Mutations in a nanobody designed against UPF0235 protein ASD45_18415

The target was UPF0235 protein ASD45_18415 from Hyphomicrobiales.

Target sequence: MNPRPWLAVAGGVMLEVRLTPKGGRDAIDGVETLSDGRSVLKVRVRAAPREGEANEALCRLIAKSLSVALRDVALTGGATSRVKRLTISGDAPRLIAALEKLGASR

Starting nanobody, numbered sequentially rather than by an antibody scheme: QVQLQESGGGLVQAGGSLRLSCTTSGFTDEDGLLSWFRQAPGEEREFVGAIILIVGETYYADSVKGRFTISRDNAKNTFYLQMNSLKTEDTAVYYCAANDNPFIPPSNPKYMQYWGQGTQVTVSS

The predicted pose of the binder on its target:
């Protein structure tokens, strides 16, 4: 069983995402294992593939999905990459419970 | 360049204890993981245990749970495998391995980026 793409850290949760821009709709599509072994949360956004626009849409979707303020979602790695690292500030057990439900999507 | 070096292997009687060290250089990423593997002659490499660096949590193979403990000394860039209640079936070459990403499976050697050279542990009855 591959690890979850999230970890409880001081002050919140660290999360890895594979972002697909122009994906038809904003959606979280569950957990995927990449060919290099990394676990990621799959995310699609309607926003154009300009990384500033898609990154902003990603942060809004994650904030909405986890019921946190947008300011509590930080892009901490992968600004020019399809695999992004996010840090989400908040109560780690609650955030992880929400992420478990999102990762279980089919 | 990242380098890992194991030390502390040797010959020990069954029931005894031994402490292995893995000294790191160039590996300072707090977001990664470090795993211990072992390989007996004619067998596949076996997961022993791992530490997830950012959170300090440890995981162990069932065969060593309760007998082996992983710890670290950040000031010395050194990780330890304390092996207690050793059995003859613990005889193997022990390797430390690492990846700078914590979201890979720590038990799968295919995904390790960095490897030590190995240290021999021989447990006699």
């Amino acid at each position: 069983m591959n690890p979850r793409p999230w970890l409880a850290v001081a002050g919140g949760v660290m999360l890895e995402v594979r972002l697909t821009p122009k994906g038809g709709r904003d959606a979280i599509d569950g957990v995927e294992t990449l060919s290099d072994g990394r676990s990621v949360l799959k995310v699609r956004v309607r926003a154009a593939p300009r990384e500033g626009e898609a990154n902003e849409a990603l942060c809004r979707l994650i904030a909405k999905s986890l019921s946190v303020a947008l300011r509590d979602v930080a892009l901490t790695g992968g600004a020019t990459s399809r695999v992004k690292r996010l840090t989400i500030s908040g109560d780690a057990p609650r955030l992880i419970a929400a992420l478990e439900k999102l990762g279980a999507s089919r | 360049q990242v380098q890992l070096q194991e030390s502390g292997g040797g010959l020990v009687q069954a029931g005894g204890s031994l402490r292995l060290s893995c000294t790191t250089s160039g590996f300072t990423d707090e977001d990664g993981l470090l795993s211990w593997f072992r390989q007996a002659p004619g067998e596949e490499r076996e997961f022993v245990g791992a530490i997830i660096l950012i959170v300090g949590e440890t995981y162990y193979a069932d065969s060593v749970k309760g007998r082996f403990t992983i710890s670290r000394d950040n000031a010395k860039n050194t990780f330890y495998l304390q092996m207690n209640s050793l059995k003859t079936e613990d005889t193997a070459v022990y390797y430390c391995a690492a990846n700078d990403n914590p979201f890979i499976p720590p038990s799968n050697p295919k995904y390790m980026q960095y490897w030590g050279q190995g240290t021999q542990v021989t447990v006699s009855s």

All structures and binding effects described here were inferred by computation, and none was measured.

1. The first design combined P105N and Y111F in the binder's CDR3 and, in short, was predicted to bind better. Pro105 had rested against target Pro3 and Gly37, whereas Asn105 hydrogen-bonded to the backbone of target Met1. Phe111 lay against target Asp36 and Gly37 just as Tyr111 had, suggesting that this contact needed no hydroxyl. Binder Phe103 also gained contact with target Arg85. Neither mutation could be credited alone, and both were carried forward as the running best.

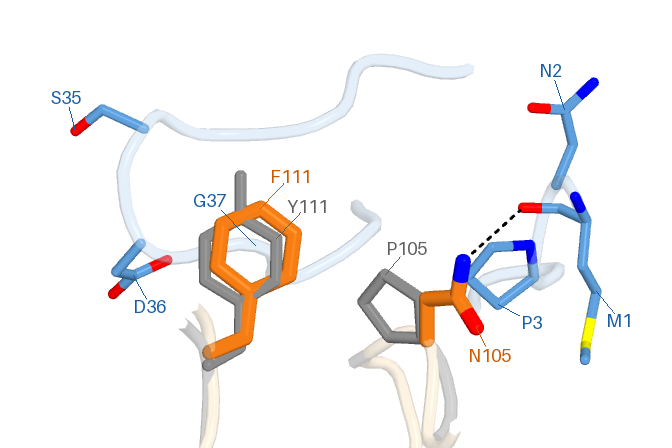
P105N and Y111F with target Met1, Pro3, Asp36 and Gly37, showing old side chains in gray, new ones in orange and target residues in blue. Dashes in these pictures mark polar contacts in a single prediction; the description keeps to bonds found in a majority of the models.

2. Against the running best, N101L with P102A in CDR3 lost heavily on predicted binding. Asn101 had hydrogen-bonded to target Glu16 and leaned on Arg38, while Pro102 had only grazed target Met14 and Arg85. The variant could not be placed reliably on the target. Leucine's side chain cannot form that hydrogen bond, and alanine restrains a loop less than proline, so either mutation may have contributed.

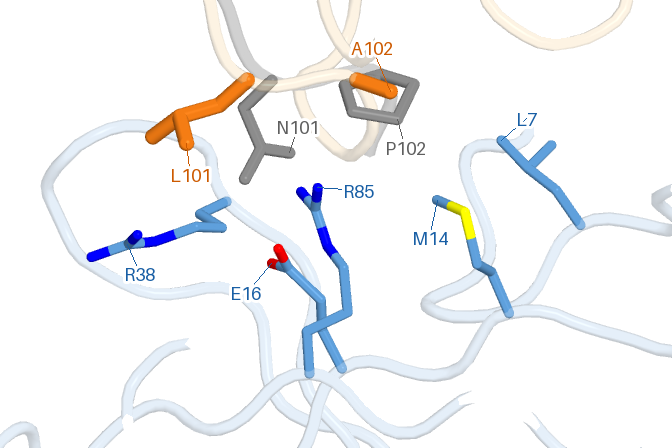
N101L and P102A with target Met14, Glu16, Arg38 and Arg85.

3. For N105D with P106M in CDR3, the predicted outcome was essentially unchanged affinity. Asp105 touched target Pro3 in place of the hydrogen bond to Met1, and binder Ile52 gained contact with target Leu7. Neither proline nor methionine at position 106 engaged the target steadily. The bond to Met1 thus appeared dispensable or replaceable. The running best was retained.

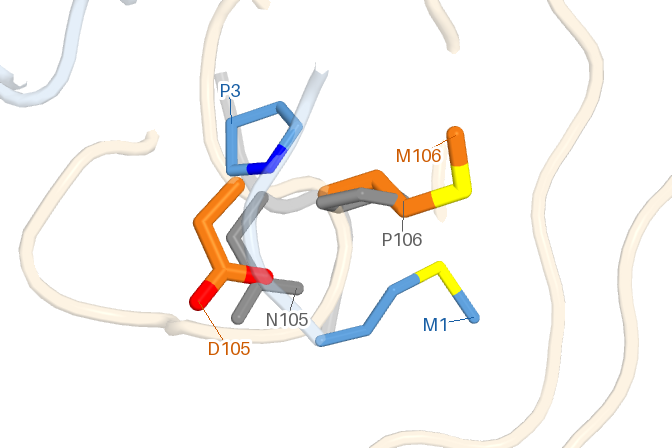
N105D and P106M with target Met1 and Pro3.

4. As a result of N105Q and P106M, predicted affinity fell. Gln105 gave up the bond to target Met1, touched Pro3 and Thr33, and formed a backbone-to-backbone hydrogen bond with Gly37. Binder Met106 and Tyr59 reached target Met1, while binder Phe103 left target Arg85. Since the previous design also carried P106M, glutamine appeared less suitable than aspartate at position 105, despite its new contacts. The pair was not kept.

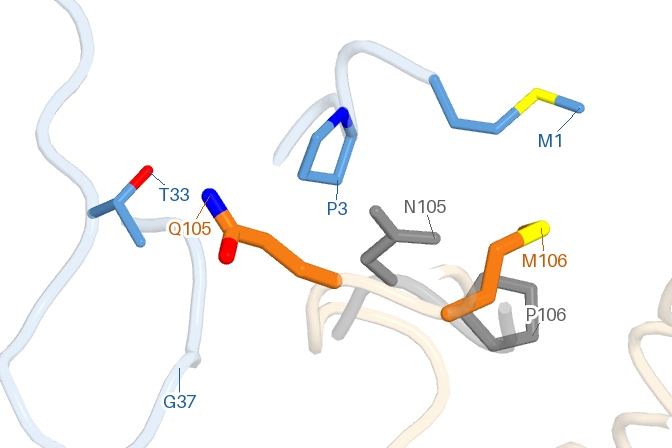
N105Q and P106M with target Met1, Pro3, Thr33 and Gly37.

5. When introduced into the running best, P102G and N105S severely impaired predicted binding. No dependable model emerged to show what replaced the light contact of Pro102 with target Met14 and Arg85, or the bond from Asn105 to target Met1. As in design 2, removing the proline may have loosened CDR3, although neither design isolated that change.

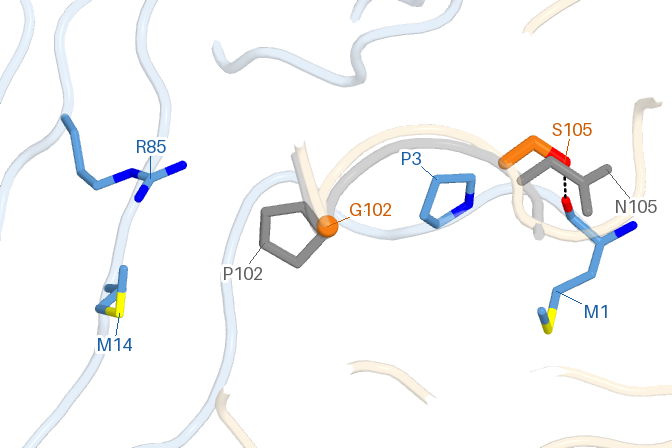
P102G and N105S with target Met1, Pro3, Met14 and Arg85.

6. The variant carrying I104G and N105Q was compared with the running best, and its computed binding was judged far worse. In CDR3, Ile104 had covered target Gly37 and Arg38, and Asn105 had bonded to target Met1. The variant's position on the target was uncertain. Glycine removes the hydrophobic side chain and frees the backbone, which plausibly added to any cost of Gln105.

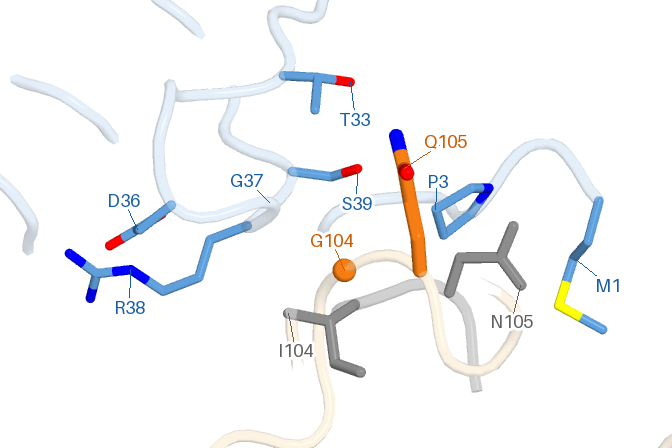
I104G and N105Q with target Met1, Pro3, Gly37 and Arg38.

7. E30D in CDR1 with N101S in CDR3 gave, in brief, better predicted binding. Position 30 had no stable target contact before or after. Ser101 preserved the hydrogen bond to target Glu16 and the contact with Arg38. Binder Asp100 gained a backbone hydrogen bond to target Arg85, and binder Ile54 and Pro102 settled against target Val9 and Met14, respectively, although binder Phe103 lost contact with Arg85. The shorter serine may have let the loop seat more closely while still satisfying the glutamate. Both mutations were carried forward.

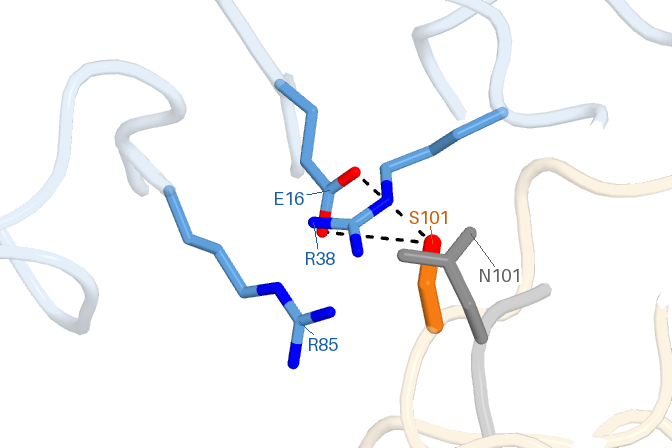
N101S with target Glu16, Arg38 and Arg85.

8. Set against the new running best, P102L with F103I in CDR3 lost by a wide margin on predicted binding. Pro102 had rested on target Met14. Phe103 had nestled among target Pro5, Trp6, Leu7, Met14 and Glu16, with its backbone hydrogen-bonded to that of Ser39. No reliable complex was obtained for the variant. A branched isoleucine may have filled this largely hydrophobic site less well than a flat ring, and the proline's restraint was lost too.

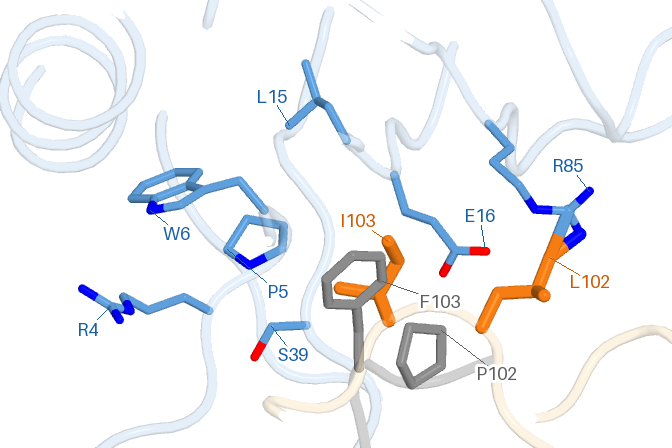
P102L and F103I with target Pro5, Trp6, Glu16, Ser39 and Arg85.

9. For L53K in CDR2 with P106M in CDR3, the predicted outcome was a gain of affinity. Neither position contacted the target consistently, before or after mutation, and binder Ile54 lost its contact with target Val9. The contacts therefore did not explain the gain. Both mutations entered the running best.

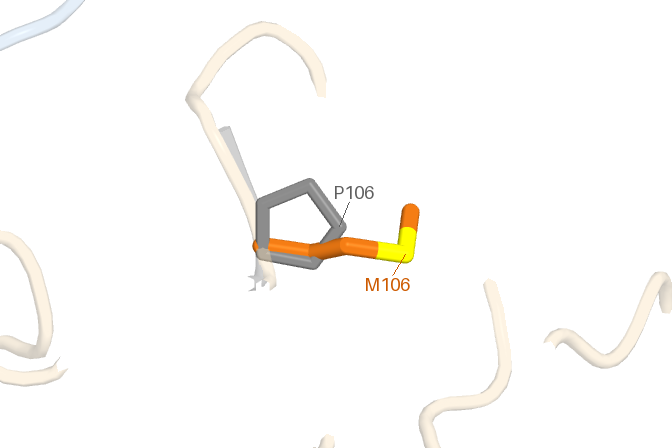
P106M, with no target residue near enough to be drawn.

10. With the CDR3 reversions S101N and F111Y, predicted affinity dropped sharply. Asn101 still engaged target Glu16 and Arg38, and Tyr111 still met target Asp36 and Gly37. However, binder Asp100 lost its backbone hydrogen bond to target Arg85, and binder Asp31 no longer lay against Met14 or Arg85. Binder Phe47 gained contact with target Met1. The larger asparagine may have displaced its neighbors, although a cost from Tyr111 could not be excluded.

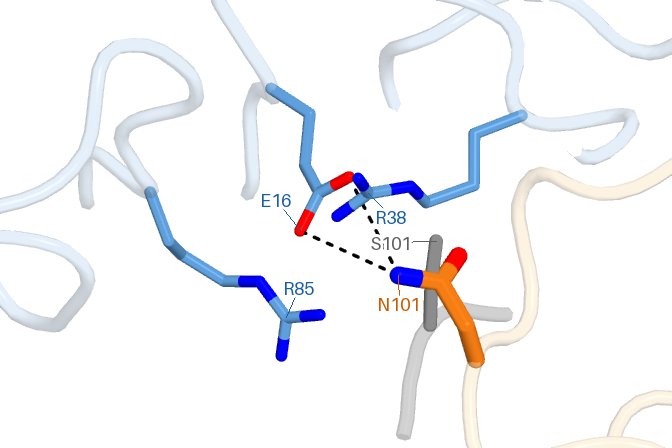
S101N with target Glu16, Arg38 and Arg85.

11. When introduced together into CDR3, S101N and Q113K impaired predicted binding. Asn101 kept serine's contacts, but target Arg85 again lost its bond to binder Asp100 and its packing with Asp31, while gaining contact with Phe103. Gln113 had brushed target Arg38, whereas Lys113, which shares arginine's positive charge, made no lasting contact. The recurring losses at Arg85 pointed tentatively to Asn101, and the running best stood.

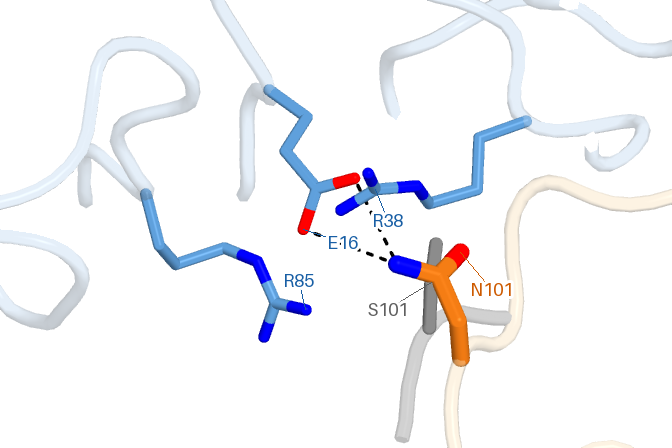
S101N beside target Glu16, Arg38 and Arg85.

12. The variant with D100Y and F103M in CDR3 was assessed against the running best, and its modelled binding was far worse. Tyr100 retained the backbone hydrogen bond to target Arg85, and Met103 retained all of phenylalanine's partners, including the backbone of target Ser39. Binder Ile52 also reached target Leu7. These contacts did not account for the decline. Possible causes were the loss of a negative charge near Arg85 and the exchange of a rigid ring for a flexible chain.

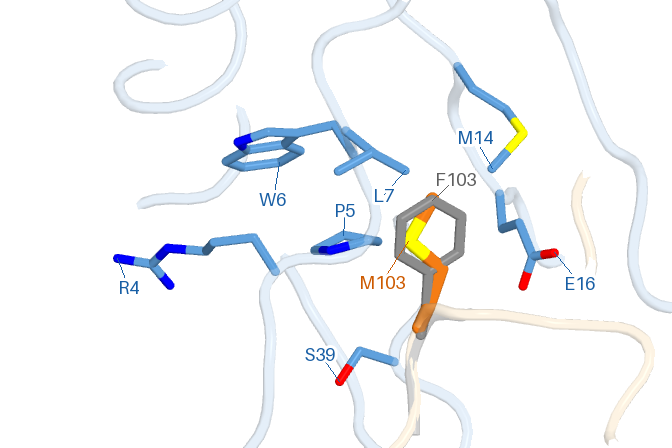
F103M with target Pro5, Trp6, Leu7, Met14, Glu16 and Ser39.

13. S101A with I104H was, in short, predicted to bind much worse. The variant had no trustworthy placement, so its contacts were unknown. Alanine lacks the hydroxyl that presumably linked Ser101 to target Glu16, and histidine is more polar and differently shaped than the isoleucine that had covered target Gly37 and Arg38. Either change could have unseated CDR3.

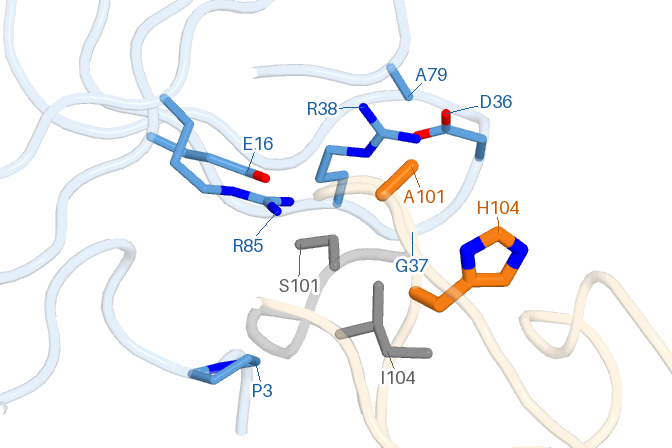
S101A and I104H, laid onto the earlier design's pose, with target Glu16, Gly37, Arg38 and Arg85.

14. Against the running best, D30K with S101N lost substantially on predicted binding. Lys30, like Asp30, had no stable target contact, and Asn101 kept its contacts with target Glu16 and Arg38. Binder Asp100 once more lost its bond to target Arg85, and Asp31 lost its packing against target Met14 and Arg85. New contacts from binder Ile54, Phe103 and Met106 to target Met14, Arg85 and Met1, respectively, evidently did not compensate. Asn101 was again implicated, though the charge reversal in CDR1 may also have mattered.

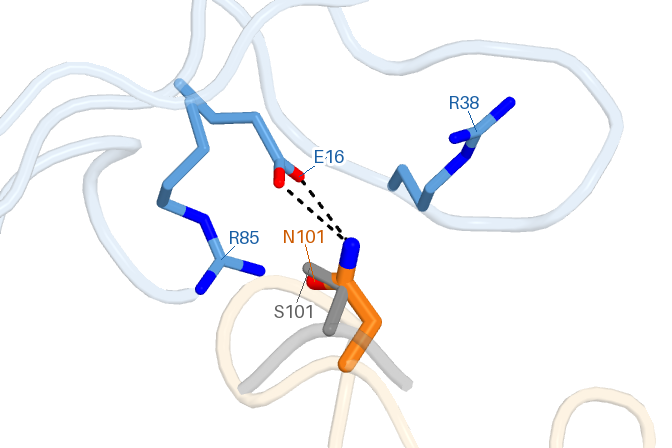
S101N shown with target Glu16, Arg38 and Arg85.

15. For F103N with Q113L, the predicted outcome was a large loss of affinity. Asn103 kept the contact with target Pro5 and the backbone bond to Ser39, and added hydrogen bonds to Glu16 and the Pro5 backbone, but no longer lay against Trp6, Leu7 or Met14. Leu113 lost glutamine's faint contact with target Arg38. Binder Asp31 and Val55 left target Met14 and Leu7, respectively, while binder Pro102 reached Leu7. The added hydrogen bonds apparently could not replace hydrophobic burial.

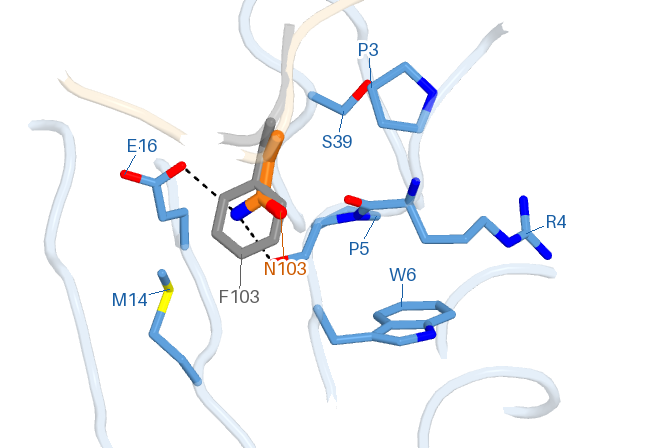
F103N with target Pro5, Trp6, Met14, Glu16 and Ser39.

16. As a result of D29E in CDR1 and N105T in CDR3, computed affinity declined. Asp29 had skimmed target Arg85, whereas the longer Glu29 skimmed Thr76. Asn105 by now only grazed target Pro3 and Gly37, and Thr105 restored a hydrogen bond to the backbone of target Met1. That bond again seemed to count for little, and these marginal contacts did not clearly explain the decline.

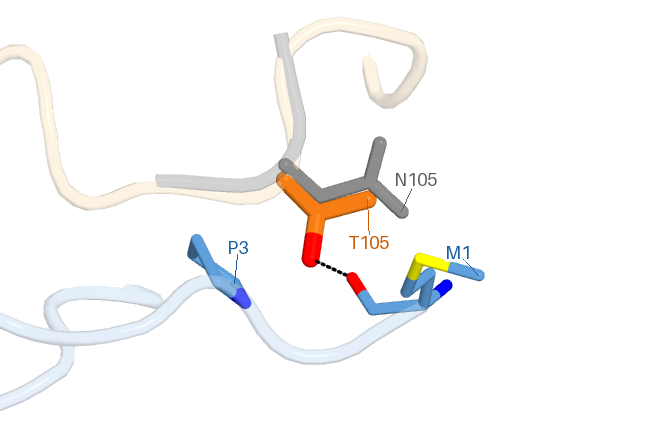
N105T with target Met1 and Pro3.

17. When introduced into the running best, S101I and F103V greatly impaired predicted binding. The complex could not be modelled with confidence. Isoleucine offers no hydroxyl for target Glu16, and valine is probably too short to span the target surface that Phe103 had covered, including Trp6, Leu7 and Met14. The two effects could not be separated, and neither mutation was kept.

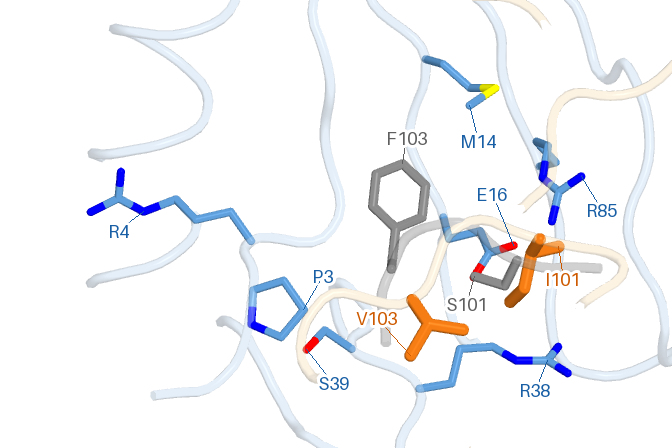
S101I and F103V, laid onto the earlier design's pose, with target Met14, Glu16, Arg38 and Ser39.

Design 9 was the best overall. It carried E30D, L53K, N101S, P105N, P106M and Y111F, had a confidently modelled interface, and was predicted to bind far better than the starting nanobody.

Final sequence: QVQLQESGGGLVQAGGSLRLSCTTSGFTDDDGLLSWFRQAPGEEREFVGAIIKIVGETYYADSVKGRFTISRDNAKNTFYLQMNSLKTEDTAVYYCAANDSPFINMSNPKFMQYWGQGTQVTVSS

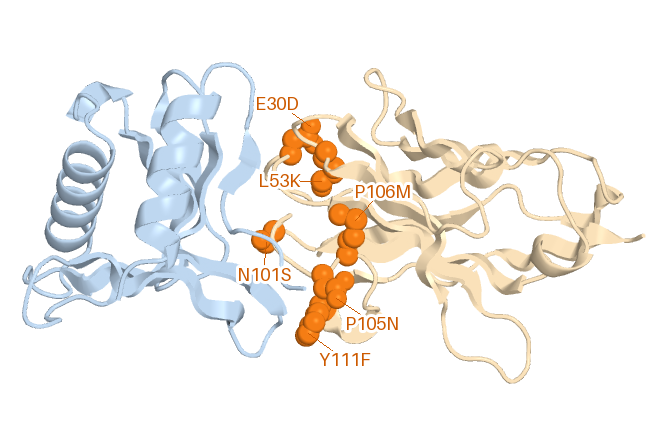
The whole final complex, with the target in pale blue, the binder in pale orange and side chains differing from the start as orange spheres.

The predictions favored an interface carried mainly by CDR3, although the paired mutations left individual preferences as inferences. At its center, binder Phe103 supplied an aromatic ring for target Pro5, Trp6, Leu7, Met14 and Glu16, and paired its backbone with Ser39. Around it, the favored binder residues were a small hydrogen-bonding Ser101 for target Glu16, a rigid Pro102 on target Met14, and a hydrophobic Ile104 on target Gly37 and Arg38. Binder Phe111 covered target Asp36 and Gly37, and Val55 in CDR2 covered target Leu7 and Val9. Target Arg85 was held by a salt bridge from binder Asp31 and a backbone hydrogen bond from Asp100.

The predictions disfavored every design that replaced binder Pro102, Phe103 or Ile104, placed a nonpolar residue at position 101, or returned it to asparagine. Added contacts with the target's N-terminal Met1 brought no consistent predicted benefit, whereas keeping the central hydrophobic packing together with the polar contacts to Glu16 and Arg85 characterized the design expected to bind best.